Designing a minibinder for an abasic site processing protein

How does a small protein grip a surface where positively charged lysines and arginines lie among nonpolar side chains and exposed backbone? That is the problem posed by this site on an abasic site processing protein from Gammaproteobacteria. Every structure and binding outcome here is a computed prediction, not a measurement.

Target sequence: MCGRINIFSNDLNAKVSNSLGINFHSQQNLDLRPTQQVATLVMQNQEIDQQDASWGIQPAWSKKLLINAQAETVMNKKTFAYAFEQNRCLVPCSGWFEWRDEGGKRKQKYLFSHKEDVPLFMAGILYPSDDGMQLVTLTTSPTDECRPYHNRMPLLIVPSDILYWFHSEPKQLEHLLINNPSNIIKILAA

Starting binder, 64 residues: MKEINFDEYSKKELKKMLKVIEENPEESDADASLFIAKELEEDGSYFPMDKKEAKKVLKKLLKE

A model of the two together, with the target as the first chain:
């Protein structure tokens, strides 16, 4: 599961804004948790725009918050299918955290970030609510370099696929949902 | 945000929650929430809680 995001805004905001030709502003949060506000990118009126959302949904049938959906089945799950069809988004971030049990008293925390220190874009889906938009991020199988650390990773959309992510019909996205880019992630003990 | 209703969980699940809290005393409430989801095998879930209050309630429920 991916449940902790790194937002280093001093670098992230400028790089996203310049790369996409927009005025992107995310708040710095070096340890962003579920329930907190997350800056997302959406397609509105044929333009990429910013939409802030709280991380997580709680359907009436659920006794807990849902923060991730598995990309492999997102089109087939009642809870996620409509939002995947109509409300796809991206989360620009500096990285994410995972914990690995290494036999010590505490689990070892790891920061996952781009090898070249450029932004990552996590795939997500948005839900309208009375209090604003809510976010569920997508997860997929780990790449070979991430696999030793955790059995899931966020679904990442490379910049060249951003418009394809927003404009495609759900069935056209099947290959992206199971194929994260390889060898772009560095992993450091945090 | 809706807090956890511990009455909706089995005693086996409550024991797992308490184990995570007691084995991770130095971890934040947010970290414990993620570790509980992993221990219960509920991928993609998050359990918002106050560890101190959760520990008291869990111990009480498990003695009954």
């Amino acid at each position: 599961m991916c449940g902790r995001i790194n937002i280093f805004s001093n670098d992230l905001n400028a790089k996203v804004s310049n790369s996409l030709g927009i005025n992107f502003h995310s708040q710095q949060n070096l340890d962003l948790r579920p329930t907190q506000q997350v800056a997302t990118l959406v397609m509105q009126n044929q333009e990429i725009d910013q939409q802030d959302a709280s991380w997580g949904i709680q359907p009436a049938w659920s006794k807990k918050l849902l923060i991730n959906a598995q990309a492999e089945t997102v089109m087939n799950k009642k809870t996620f299918a409509y939002a995947f069809e109509q409300n796809r988004c991206l989360v620009p971030c500096s990285g994410w955290f995972e914990w690995r049990d290494e036999g010590g008293k505490r689990k070892q925390k790891y920061l996952f970030s781009h090898k070249e220190d450029v932004p990552l874009f996590m795939a997500g889906i948005l839900y309208p609510s009375d209090d604003g938009m809510q976010l569920v991020t997508l997860t997929t199988s780990p790449t070979d370099e991430c696999r030793p650390y955790h059995n899931r990773m966020p679904l990442l959309i490379v910049p060249s696929d951003i418009l394809y992510w927003f404009h495609s019909e759900p069935k056209q996205l099947e290959h992206l949902l199971i194929n994260n880019p390889s060898n772009i992630i560095k992993i450091l003990a945090a | 945000m809706k807090e956890i209703n511990f009455d909706e969980y089995s005693k086996k699940e409550l024991k797992k929650m308490l184990k995570v809290i007691e084995e991770n005393p130095e971890e934040s409430d947010a970290d414990a929430s993620l570790f509980i989801a992993k221990e219960l095998e509920e991928d993609g879930s998050y359990f918002p809680m106050d560890k101190k209050e959760a520990k008291k309630v869990l111990k009480k429920l498990l003695k009954e």

The binder's second helix lays D31, L34 and F35 against target W99, and the loop after it runs along the target from K64 to N68. Each variant is made from and compared with the current lead, the best design so far.

What would you expect Y9W/S45I to do to binding? Weaken it greatly, the prediction says. In the starting binder, loop residues Y9 and S45 rest against target K63 and K64, respectively. Both replacements are bulkier and may crowd these lysines, but the variant has no reliable bound arrangement to inspect.

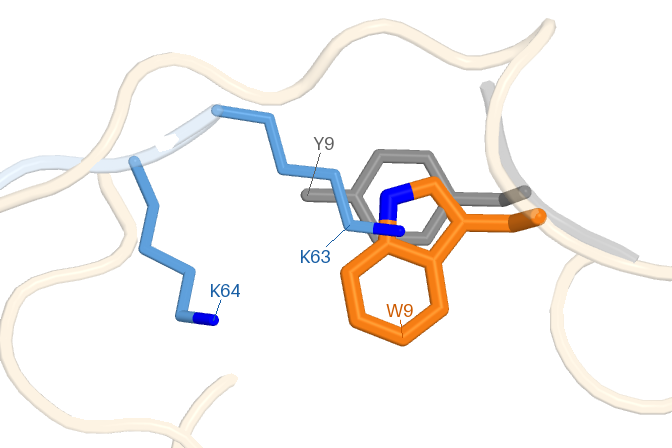
Y9W overlaid on the earlier pose near target K63 and K64, with the old side chain gray, the new one orange and target residues blue. The close-ups each come from a single predicted structure, whose polar contacts are dashed; the text goes by what most predictions agree on, which may be fewer bonds.

Would E27M/G44Q make a stronger or a weaker candidate? Much weaker, by prediction, with no convincing placement on the target. Methionine cannot keep the salt bridge from binder E27 to target R106. Binder G44 makes backbone hydrogen bonds with target I67 and N68, a close approach that may leave no room for glutamine.

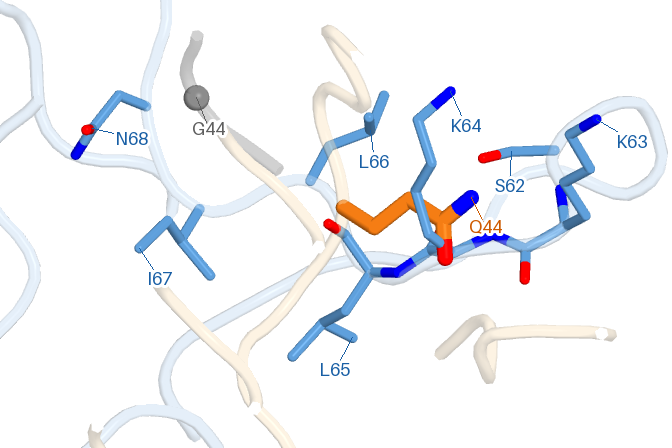
G44Q overlaid on the earlier pose beside target residues S62 to N68.

What is the binding outcome of E26D/E27H? A large predicted improvement, and this variant becomes the current lead. Binder loop position 26 only grazes target R106 before and after. H27 trades the salt bridge for packing against target R106 and K107 and a hydrogen bond to K107's backbone. Its ring may suit the long carbon stems of these residues, though the two mutations share the credit. Elsewhere, binder A30 gains a backbone hydrogen bond to target R4, while binder D43 loses its packing against target M1.

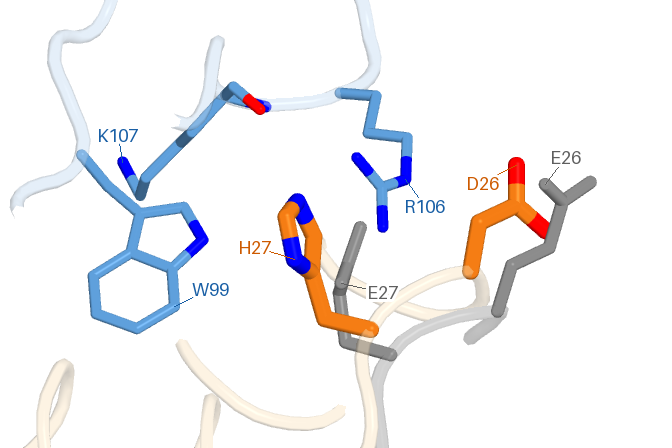
E26D/E27H with target W99, R106 and K107.

Does N24Y/A37T make the binder less sticky? Yes, it is predicted to be far less sticky. Binder loop residue N24 just brushes target K107, while A37, in the second helix, sits against target M1. Branched threonine may fit poorly there, but without a trustworthy pose the cause stays open.

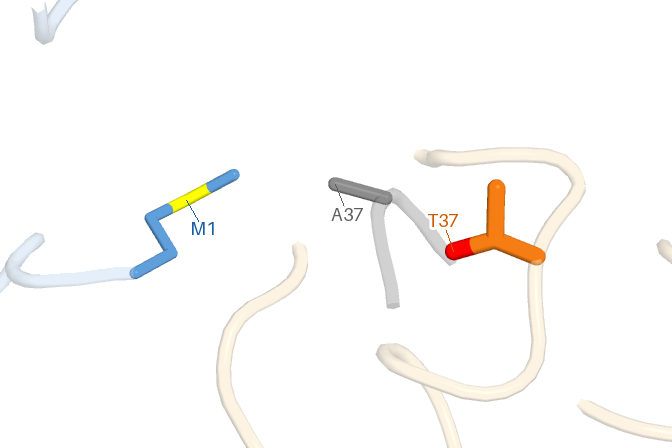
A37T overlaid on the earlier pose next to target M1.

What, if anything, should E42K do to binding strength? It is expected to weaken it sharply, and no dependable complex emerges. Binder loop residue E42 forms a salt bridge with target K64, so reversing its charge probably turns attraction into repulsion.

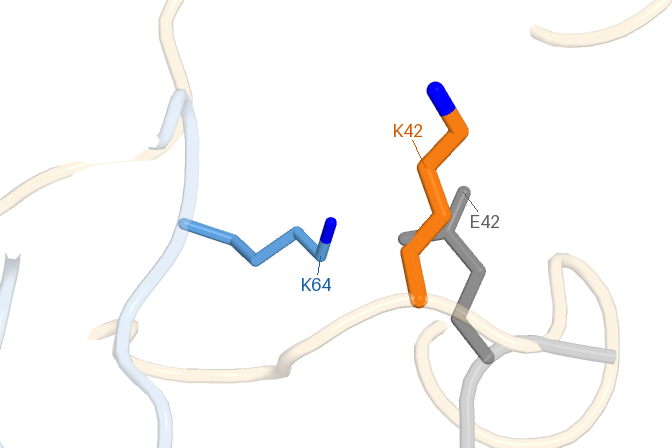
E42K overlaid on the earlier pose beside target K64.

Is D31L/S45D a stronger or a weaker candidate? Far weaker, as modelled, and its position is uncertain. Leucine cannot reproduce the salt bridge from binder D31 to target R4. An aspartate at binder position 45 might seem a match for target K64, which S45 touches, but its own effect cannot be separated here.

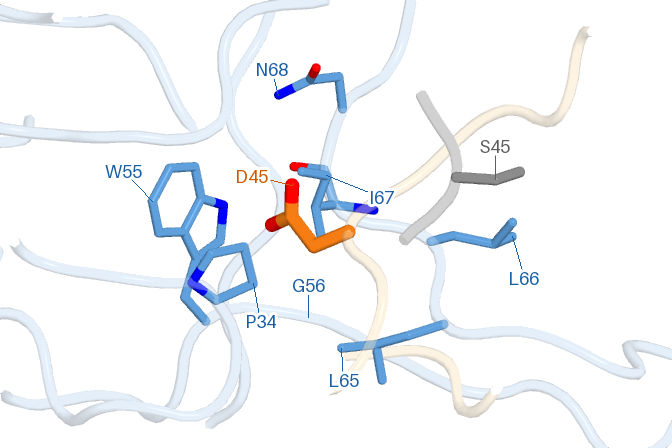
S45D overlaid on the earlier pose among target P34, W55 and L65 to N68.

How does binding fare with F35E/Y46L? A large reduction is predicted, with no settled pose. Binder F35 lies against target W99 and K107, while binder Y46 nestles against target P34, L65 and I67 and pairs backbones with L65. Removing both rings plausibly strips packing from two patches at once.

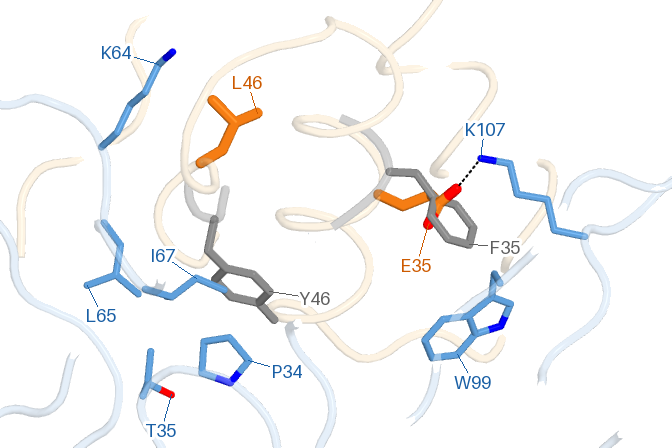
F35E/Y46L with target P34, L65, I67, W99 and K107.

With N24H/H27E, does the binder become less sticky? Yes, much less in the model. Binder H24 makes fuller contact with target K107 than asparagine does, but E27 only skims target R106 and K107, giving up the packing and hydrogen bond of H27. Binder A30 also loses its bond to target R4, and binder K38 nears the like charge of target K107. The new contact apparently cannot offset these costs.

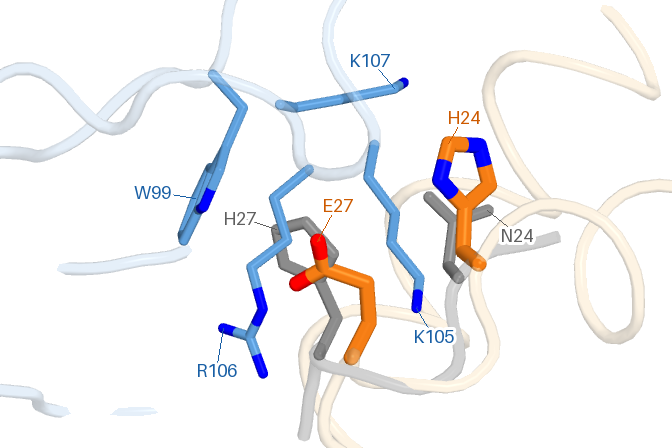
N24H/H27E with target W99, K105, R106 and K107.

What would you expect of D26F/E42D? Much weaker binding is predicted. Phenylalanine replaces a binder acid at the fringe of target R106, and aspartate shortens the one paired with target K64. With no credible bound structure, the contacts cannot say which matters.

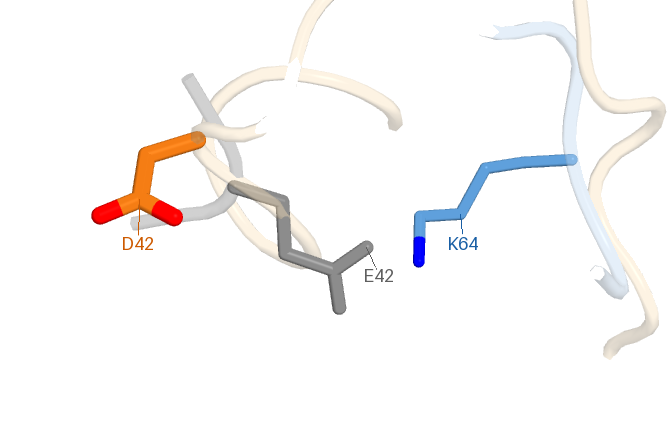
E42D overlaid on the earlier pose near target K64.

Would E42D alone be stronger or weaker? Stronger, the model suggests, and it joins E26D/E27H in the current lead. The shorter acid keeps the salt bridge to target K64 and may seat the binder differently: binder Y9 gains a hydrogen bond to the backbone of target K63, binder E13 forms a salt bridge with that lysine, and binder D43 again presses against target M1. This points to D26F as the liability in the previous variant.

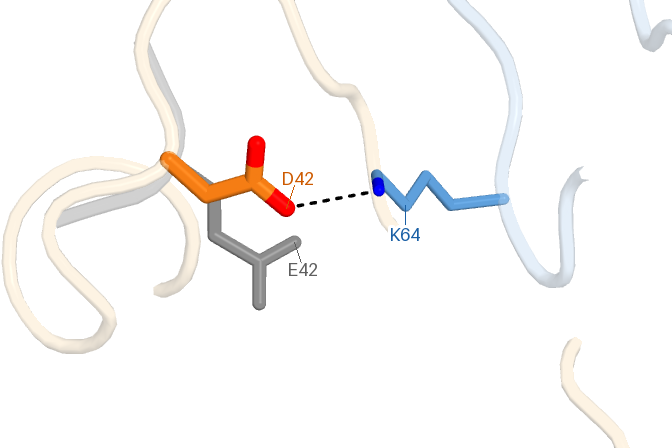
E42D with target K64.

What is the outcome of Y9D/L34N? A steep fall in predicted binding, with no clear placement. Binder Y9 both touches and hydrogen bonds to target K63, and binder L34 fits against target M1, G3 and W99. Small polar replacements probably cover these surfaces poorly, though either mutation could be responsible.

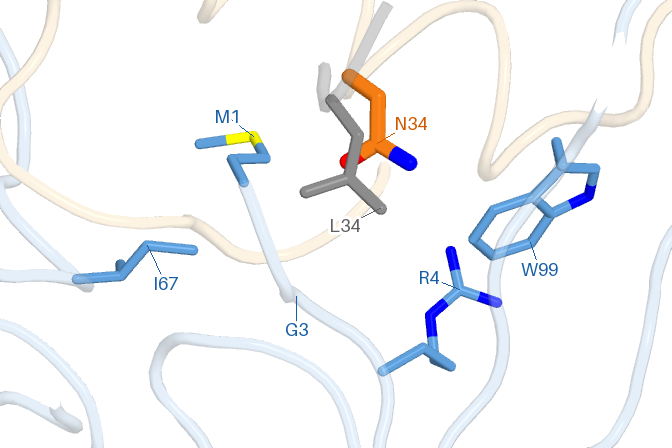
L34N overlaid on the earlier pose among target M1, G3, R4, I67 and W99.

Does E8L leave the binder less sticky? Yes, according to the prediction. Leucine in this binder loop keeps both the packing and the backbone hydrogen bond with target K63, so local contacts do not explain the loss. Farther off, binder D26 swaps a backbone hydrogen bond to target R106 for a salt bridge, and binder H27 loses its packing with target R106 and its bond to target K107.

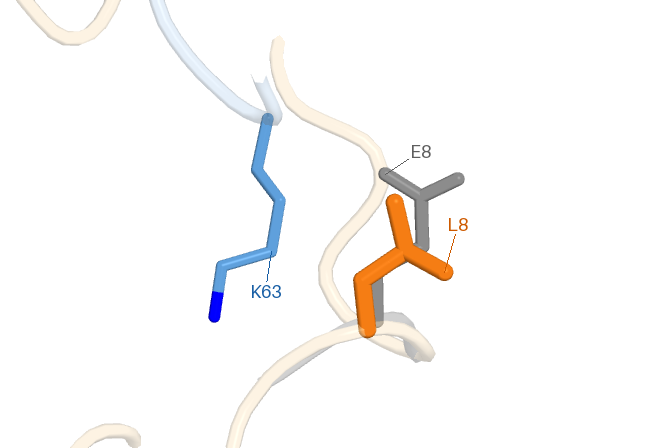
E8L with target K63.

What might F35M do to binding strength? Weaken it greatly, by computation. The binder's phenylalanine leans on target W99 and K107, whereas methionine scarcely reaches K107. Binder L34 also loses contact with target W99, and binder D43 its packing against target M1. Being nonpolar seems insufficient here, and the broad, flat ring probably matters.

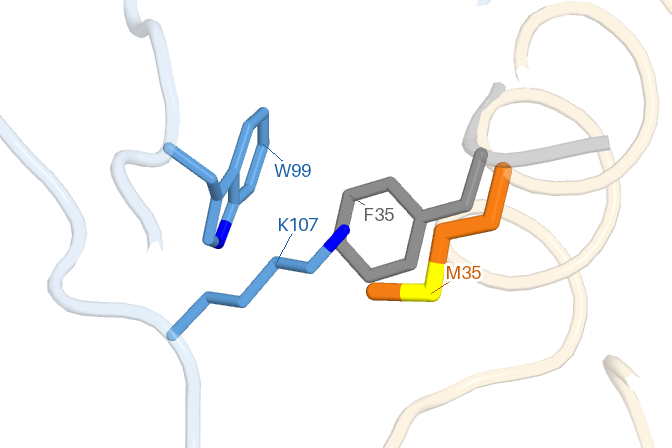
F35M with target W99 and K107.

Would D43G be a stronger or a weaker candidate? Far weaker, as predicted. Binder loop residue D43 lies against target M1 and hydrogen bonds to its backbone and to target Q70. Glycine keeps no lasting contact, which suggests that the side chain is an anchor.

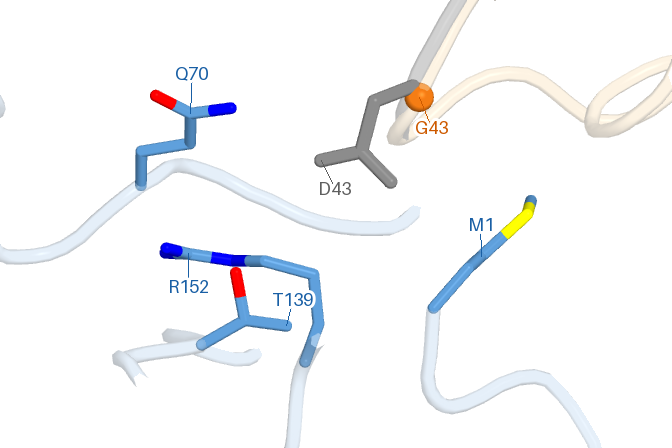
D43G with target M1, Q70, T139 and R152.

What happens to binding with D43I? A predicted reduction. Isoleucine's side chain cannot make aspartate's hydrogen bonds and only brushes target Q70. The loss is milder than with glycine, perhaps because isoleucine fills some space or keeps the loop less floppy.

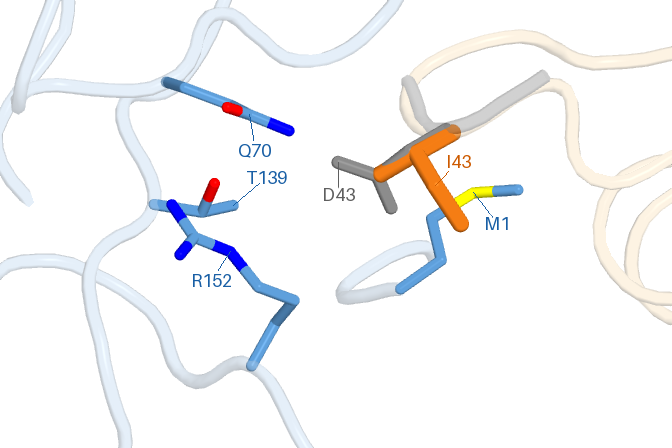
D43I with target M1, Q70, T139 and R152.

Is the binder less sticky with H27E/D42E? Yes, far less in the model. Binder E27 regains its salt bridge to target R106 in place of histidine's contacts, and binder E42 still pairs with target K64. However, the Y9 hydrogen bond and E13 salt bridge from the binder to target K63 disappear, as does binder D26's backbone bond to target R106. Matching charges seems to count for less than overall fit.

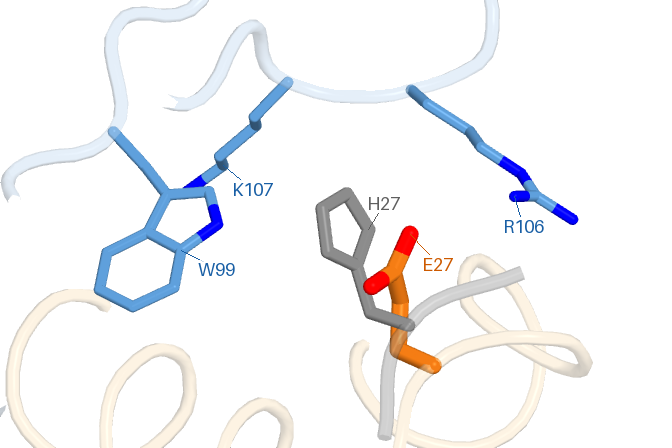
H27E with target W99, R106 and K107.

What would you expect S28T to do to binding? Weaken it, the model indicates. Binder loop residue S28 lightly touches target R4, while threonine holds no steady contact. The extra methyl group may shift the loop, since binder H27 slips off target R106 and binder D26 exchanges its backbone bond to that arginine for a salt bridge. Binder E13 also loses its bridge to target K63.

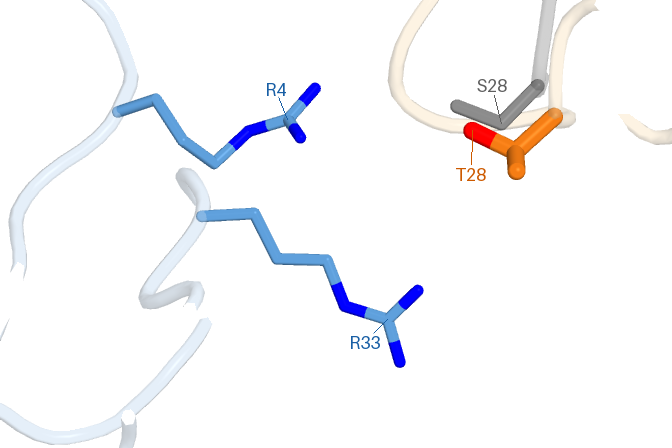
S28T with target R4 and R33.

The best design overall carries E26D/E27H/E42D. It is predicted to bind far better than the start, and its interface is modelled with confidence.

Final sequence: MKEINFDEYSKKELKKMLKVIEENPDHSDADASLFIAKELEDDGSYFPMDKKEAKKVLKKLLKE

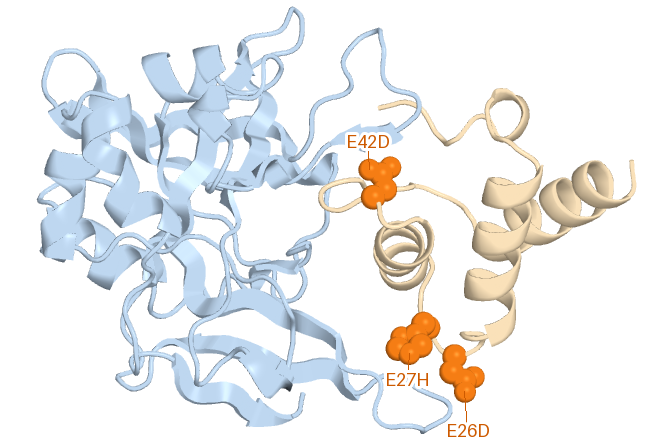
The final complex, with the target pale blue, the binder pale orange and the E26D/E27H/E42D side chains as orange spheres.

What, then, does this target want? The predictions favor a binder with an aromatic ring at 35 against target W99 and K107, a short acid at 42 for target K64, and aspartate at 43 to hydrogen bond with target M1 and Q70. They also favor binder D26 with H27 along target R106 and K107, although histidine's contribution is never isolated.

The modelled interface further rests on binder Y9's ring at target K63, binder D31's charge at target R4, binder L34's nonpolar packing, and the backbone pairing of binder G44 and Y46. These change only in double mutations, so the case for each is less direct. The predictions argue against a positive charge at binder position 42, glycine or isoleucine at 43, methionine at 35 and phenylalanine at 26, and even against the milder-looking E8L and S28T.